Q: The target is a helix-turn-helix protein from Thermodesulfobacteriota, with this sequence: MDDLSFENFKDEALKNTAVKKEYDALGPVFELRRKLIKLRTAKGVTQEQLARIMGTNKSNISRLESGENISYPTFKTISKYAAALGYKVDIEFRPV

The starting minibinder is: SKLKKAIKKVNKLLKKAGKKNSPRKYAIGIQKMPHFGGVAKILKEVKINLSEKEALKMLKKTVKDIGKVLPISKKDIEEVFQ

A: All structures and outcomes here are computed predictions, with no experiment to confirm them.

Q: What does Q31M do? The binder's Q31 touches target Y23, L26 and F30, and hydrogen-bonds with R34 and the Y23 backbone.

A: It is predicted to be deleterious. The binder cannot be placed reliably, so the reason is uncertain, though methionine cannot reproduce glutamine's side-chain hydrogen bonding.

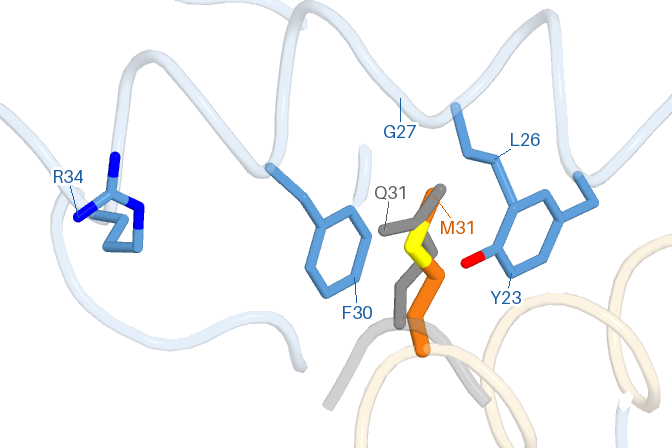
Q31M is shown with the old side chain gray, the new one orange, and target residues including Y23, L26 and F30 blue. These views use one predicted model apiece and draw its polar contacts as dashes; a bond that most other predictions lack is treated as absent in the text.

Q: And A27E+K32I? A27 rests against target E22 and Y23, while K32 touches target F30 and hydrogen-bonds to the S66 backbone.

A: Predicted affinity is lower, and no dependable pose emerges. Glutamate might repel target E22, but either substitution could be responsible.

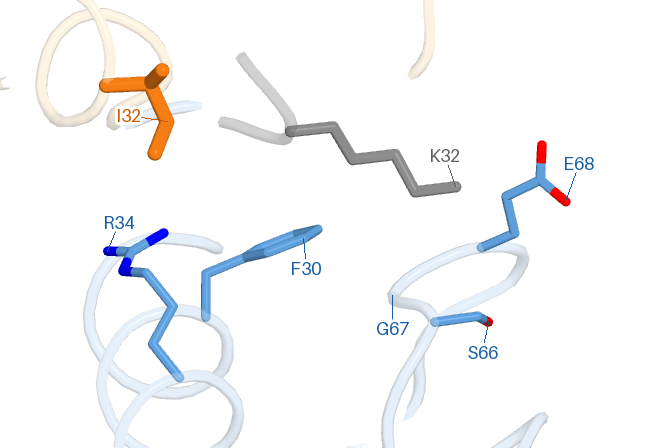
K32I is overlaid on the earlier pose, near target F30 and S66.

Q: What about L14F+A40T? L14 touches target F9, and A40 has no consistent contact.

A: The pair is predicted to be neutral and is not kept. Phenylalanine preserves the F9 contact, and threonine finds no partner.

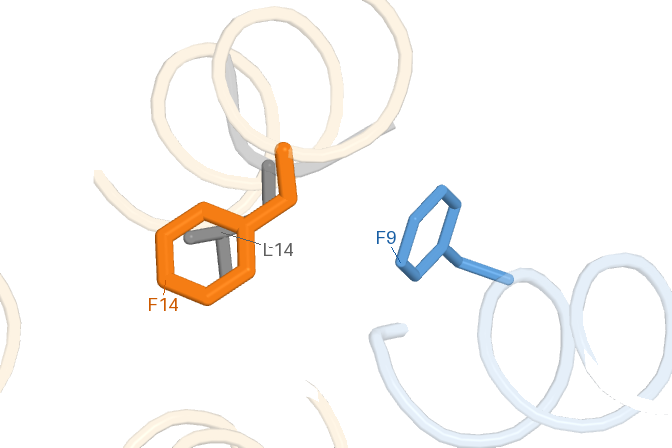
L14F appears beside target F9, with the old binder overlaid on the new pose.

Q: How does R24Q+F36V fare? R24 forms a salt bridge with target E22, while F36 lacks a regular partner.

A: This design is predicted to bind worse. Its placement is uncertain, and the two substitutions' effects cannot be separated.

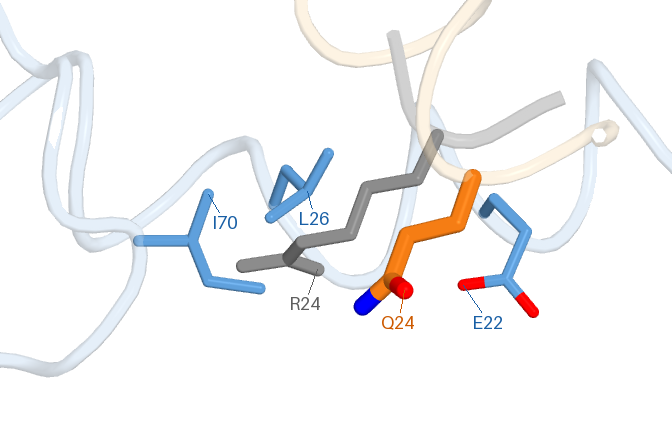
R24Q is shown with target E22, L26 and I70.

Q: L59 touches target F6. What happens with L59M?

A: Predicted binding is unchanged, so the starting design remains the current lead. Methionine loses the contact, suggesting it contributes little.

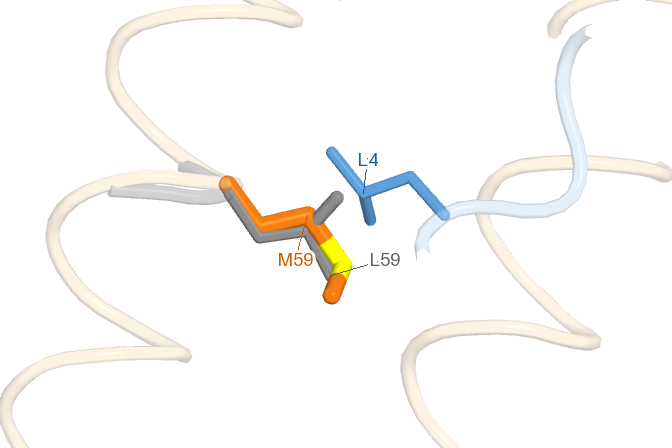
L59M appears near target L4, with the old binder overlaid on the new pose.

Q: And V46Q, where valine makes no lasting target contact?

A: Predicted affinity is much higher, and this becomes the current lead. Glutamine lies against target T41 and A42, hydrogen-bonding to T41 and the K38 backbone, which probably supplies a new anchor. The binder also shifts: its H35 gains target F30, while its Y26 leaves target F9 and A13.

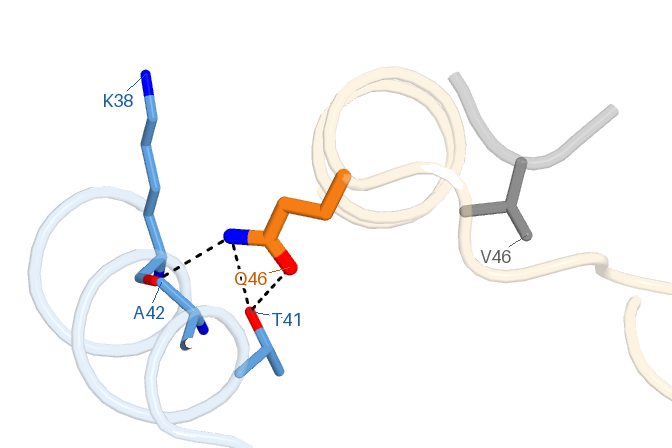
V46Q is shown with target K38, T41 and A42, with the old binder overlaid on the new pose.

Q: What of N11S+Q46N? Q46 has those contacts, while N11 touches target F6 and F9 and hydrogen-bonds to the S5 backbone.

A: Together they are predicted to be very harmful. Serine keeps only F9, and asparagine retains T41 and A42 but loses the K38 bond. The shorter amide may lack the reach, although this design does not isolate it.

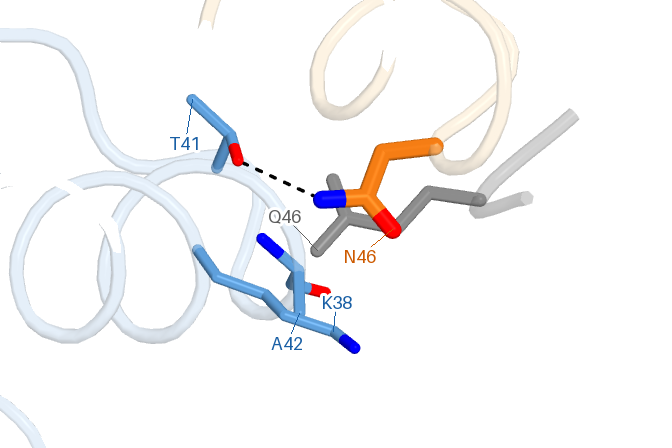
Q46N is shown with target K38, T41 and A42.

Q: In K4H+Y26W, the old lysine grazes target D2 and the tyrosine touches target V19. What follows?

A: Predicted binding is reduced. Histidine hydrogen-bonds to target D3, and tryptophan meets target A13 instead of V19. The larger ring may fit less well, but either substitution could be the cause.

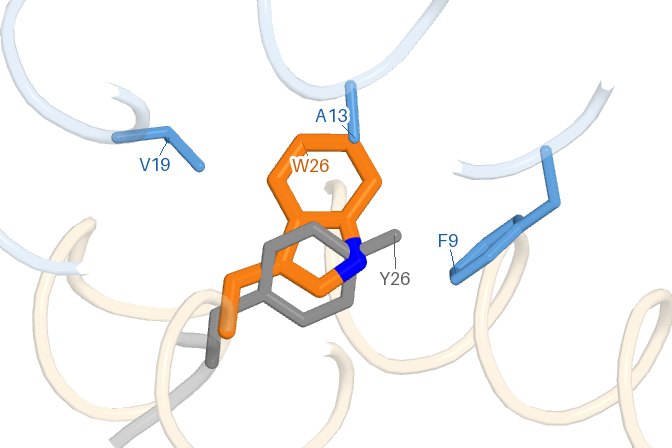
Y26W is shown with target F9, A13 and V19.

Q: K74, in the binder's fourth helix, has no stable target contact. What does K74E do?

A: Predicted affinity is far lower. Glutamate has no partner either, and although binder Y26 regains target F9 and A13, the contacts do not explain the drop.

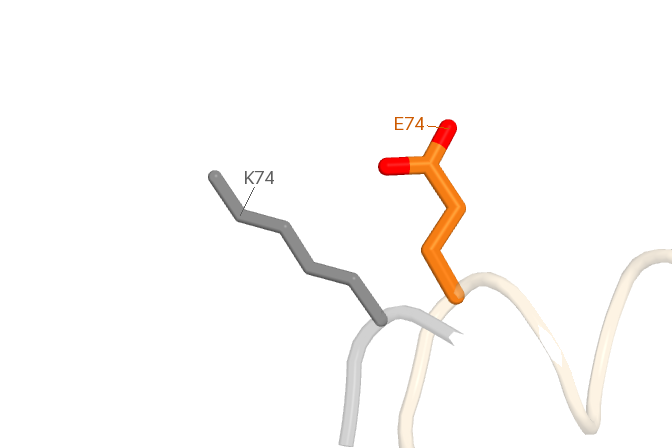
K74E is shown with no target residue close enough to draw.

Q: And L14V+K61D? L14 touches target F9, and K61 hydrogen-bonds to target S62.

A: The combination is predicted to be deleterious. Valine still reaches F9, while aspartate loses the bond. That loss or the smaller hydrophobic side chain could account for it.

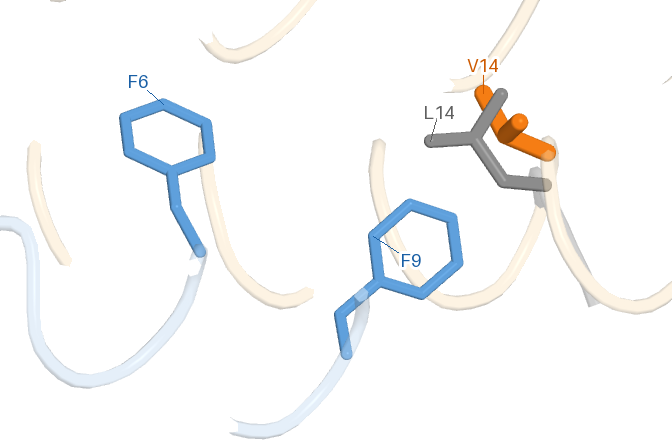
L14V is shown with target F6 and F9.

Q: What about N11S+P34D? N11 contacts target S5, F6 and F9, and P34, in the binder's second helix, touches F6.

A: Predicted binding is improved, and both join Q46 in the current lead. Serine touches F6 and F9. Aspartate forms a salt bridge with target K10 and a hydrogen bond with Y23, despite the nearby negative charge of target E7. Those bonds, removing a helical proline, or the serine might each help.

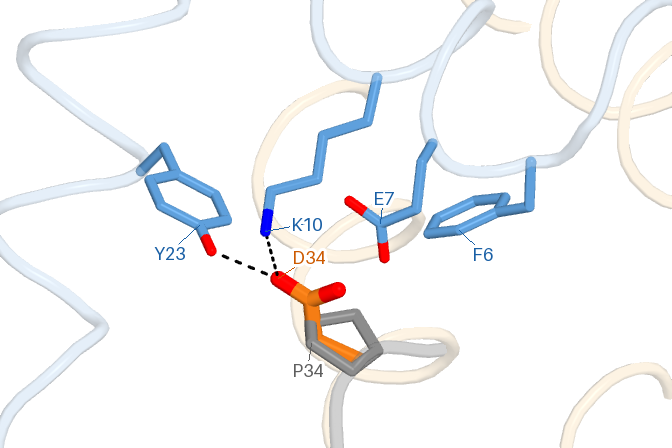
P34D is shown with target F6, E7, K10 and Y23.

Q: K68 forms a salt bridge with target E68. How does K68S compare?

A: It is predicted to be harmless, though it is not carried forward. Serine gives up the bridge, which therefore seems dispensable.

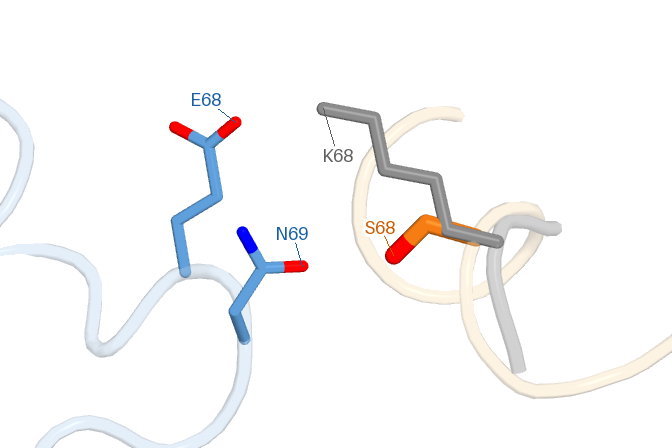
K68S is shown with target E68 and N69.

Q: What does A27M do where alanine meets target E22 and Y23?

A: The design is predicted to bind worse. Methionine additionally reaches target L26, but binder I28 loses L26 and binder K32 loses target F30. The extra bulk probably disturbs the neighbours' packing.

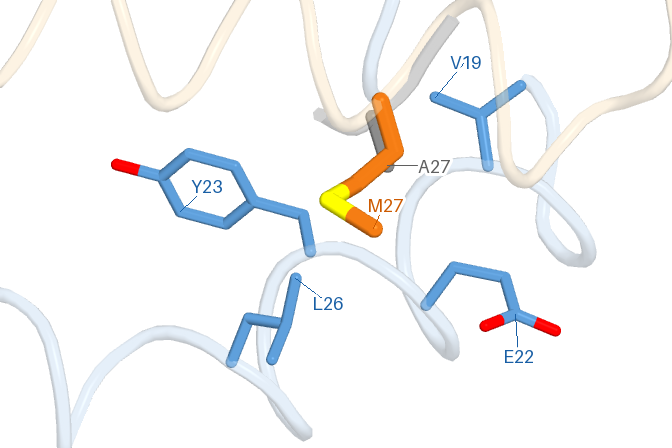
A27M is shown with target V19, E22, Y23 and L26.

Q: And R24K, at the salt bridge with target E22?

A: This one is predicted to be neutral, and arginine stays. Lysine touches E22 without the bridge, suggesting that the pairing is not essential.

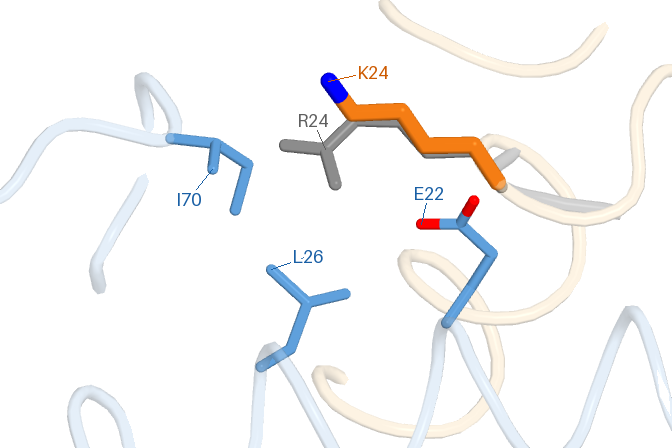
R24K is shown with target E22, L26 and I70.

Q: D34 bonds with target K10 and Y23 and sits near E7. What happens with D34A?

A: Predicted binding is essentially unchanged, and the current lead keeps aspartate. Alanine touches only target F6. The earlier gain may thus owe more to removing proline, or to N11S, than to aspartate's bonds.

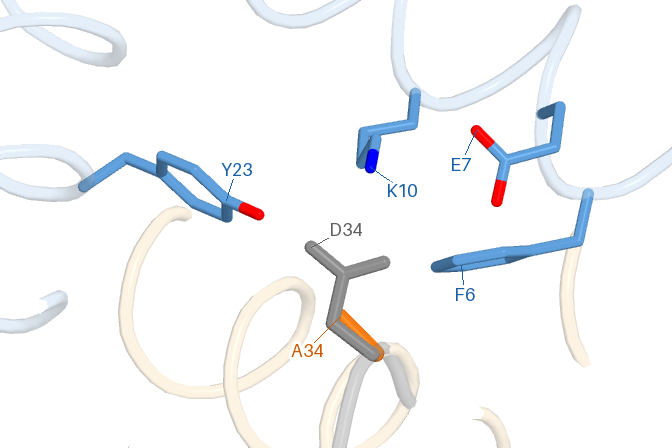
D34A is shown with target F6, E7, K10 and Y23.

Q: How about H35K+I42E? H35 touches target F30, R33, R34 and S66, hydrogen-bonding to R34 and the E65 backbone. I42 lies against target R34 and K38.

A: The pair is predicted to be harmful. Lysine loses the R33 contact and R34 bond, and glutamate keeps only K38. A positive charge beside two arginines may be unfavorable, as may losing isoleucine's packing.

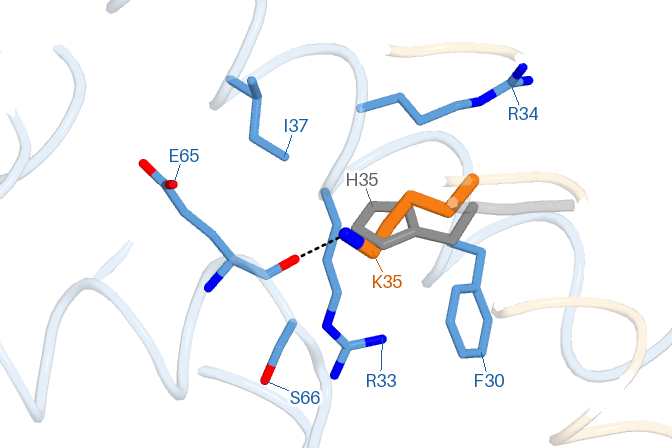
H35K is shown with target F30, R33, R34, E65 and S66.

Q: What does A27E do alone, replacing the alanine against target E22 and Y23?

A: Predicted binding is greatly reduced. The binder shifts, putting glutamate against target K38, while binder P23 loses target A18 and V19 and binder S11 loses target F9. Since methionine also fares poorly, size is a likely problem, perhaps compounded by repulsion from E22.

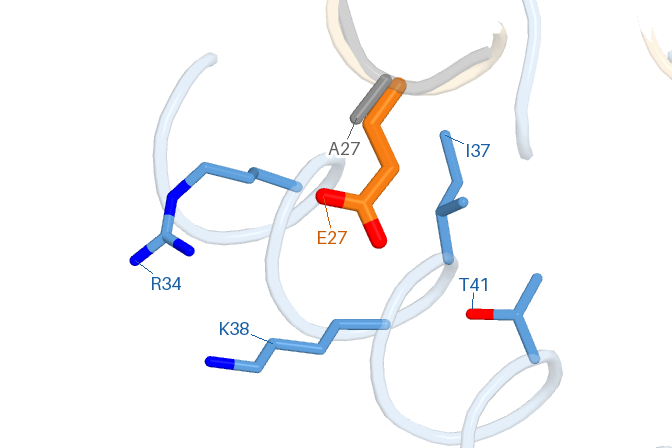
A27E appears near target R34, I37, K38 and T41, with the old binder overlaid on the new pose.

Q: And Q31Y? Glutamine touches target Y23, L26 and F30 and hydrogen-bonds to the Y23 backbone.

A: Predicted affinity is lower. Tyrosine keeps those neighbours and adds target G27, but the hydrogen bond disappears, and binder H35 loses target R33. Together with Q31M, this suggests that packing cannot replace the amide's bond.

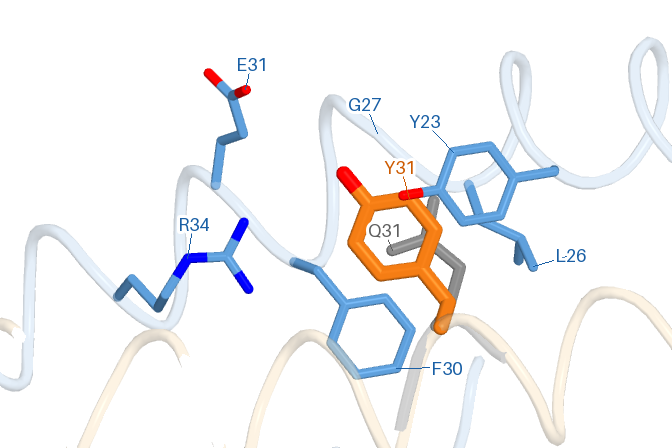
Q31Y is shown with target Y23, L26, G27 and F30.

Q: Which design is best overall?

A: The one carrying N11S+P34D+V46Q, which is predicted to bind far better than the start and has a confidently modelled interface: SKLKKAIKKVSKLLKKAGKKNSPRKYAIGIQKMDHFGGVAKILKEQKINLSEKEALKMLKKTVKDIGKVLPISKKDIEEVFQ

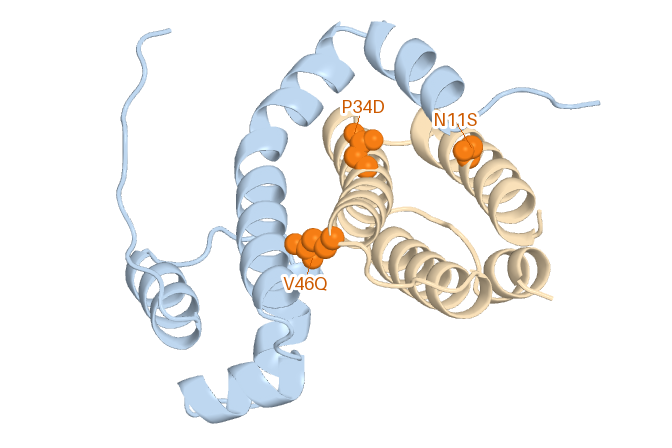
The whole complex shows the target in pale blue and the binder in pale orange, with side chains that differ from the start as orange spheres.

Q: What does this target want from a binder?

A: The predictions favor an interface carried mainly by the binder's second helix. Glutamine at 46, reaching target T41 and the K38 backbone, gives the clearest gain. Glutamine is also preferred at 31, where it bonds to the backbone of target Y23, and a small alanine at 27, against target E22 and Y23. Paired substitutions give weaker support for keeping Y26, H35 and I42. With serine at 11, position 34 accepts aspartate or alanine, and the salt bridges from binder R24 and K68 appear individually optional.

The predictions disfavor bulk or negative charge at 27, methionine or tyrosine at 31, and probably a shorter amide at 46. They also strongly favor lysine over glutamate at 74, even though neither makes consistent contact with the target.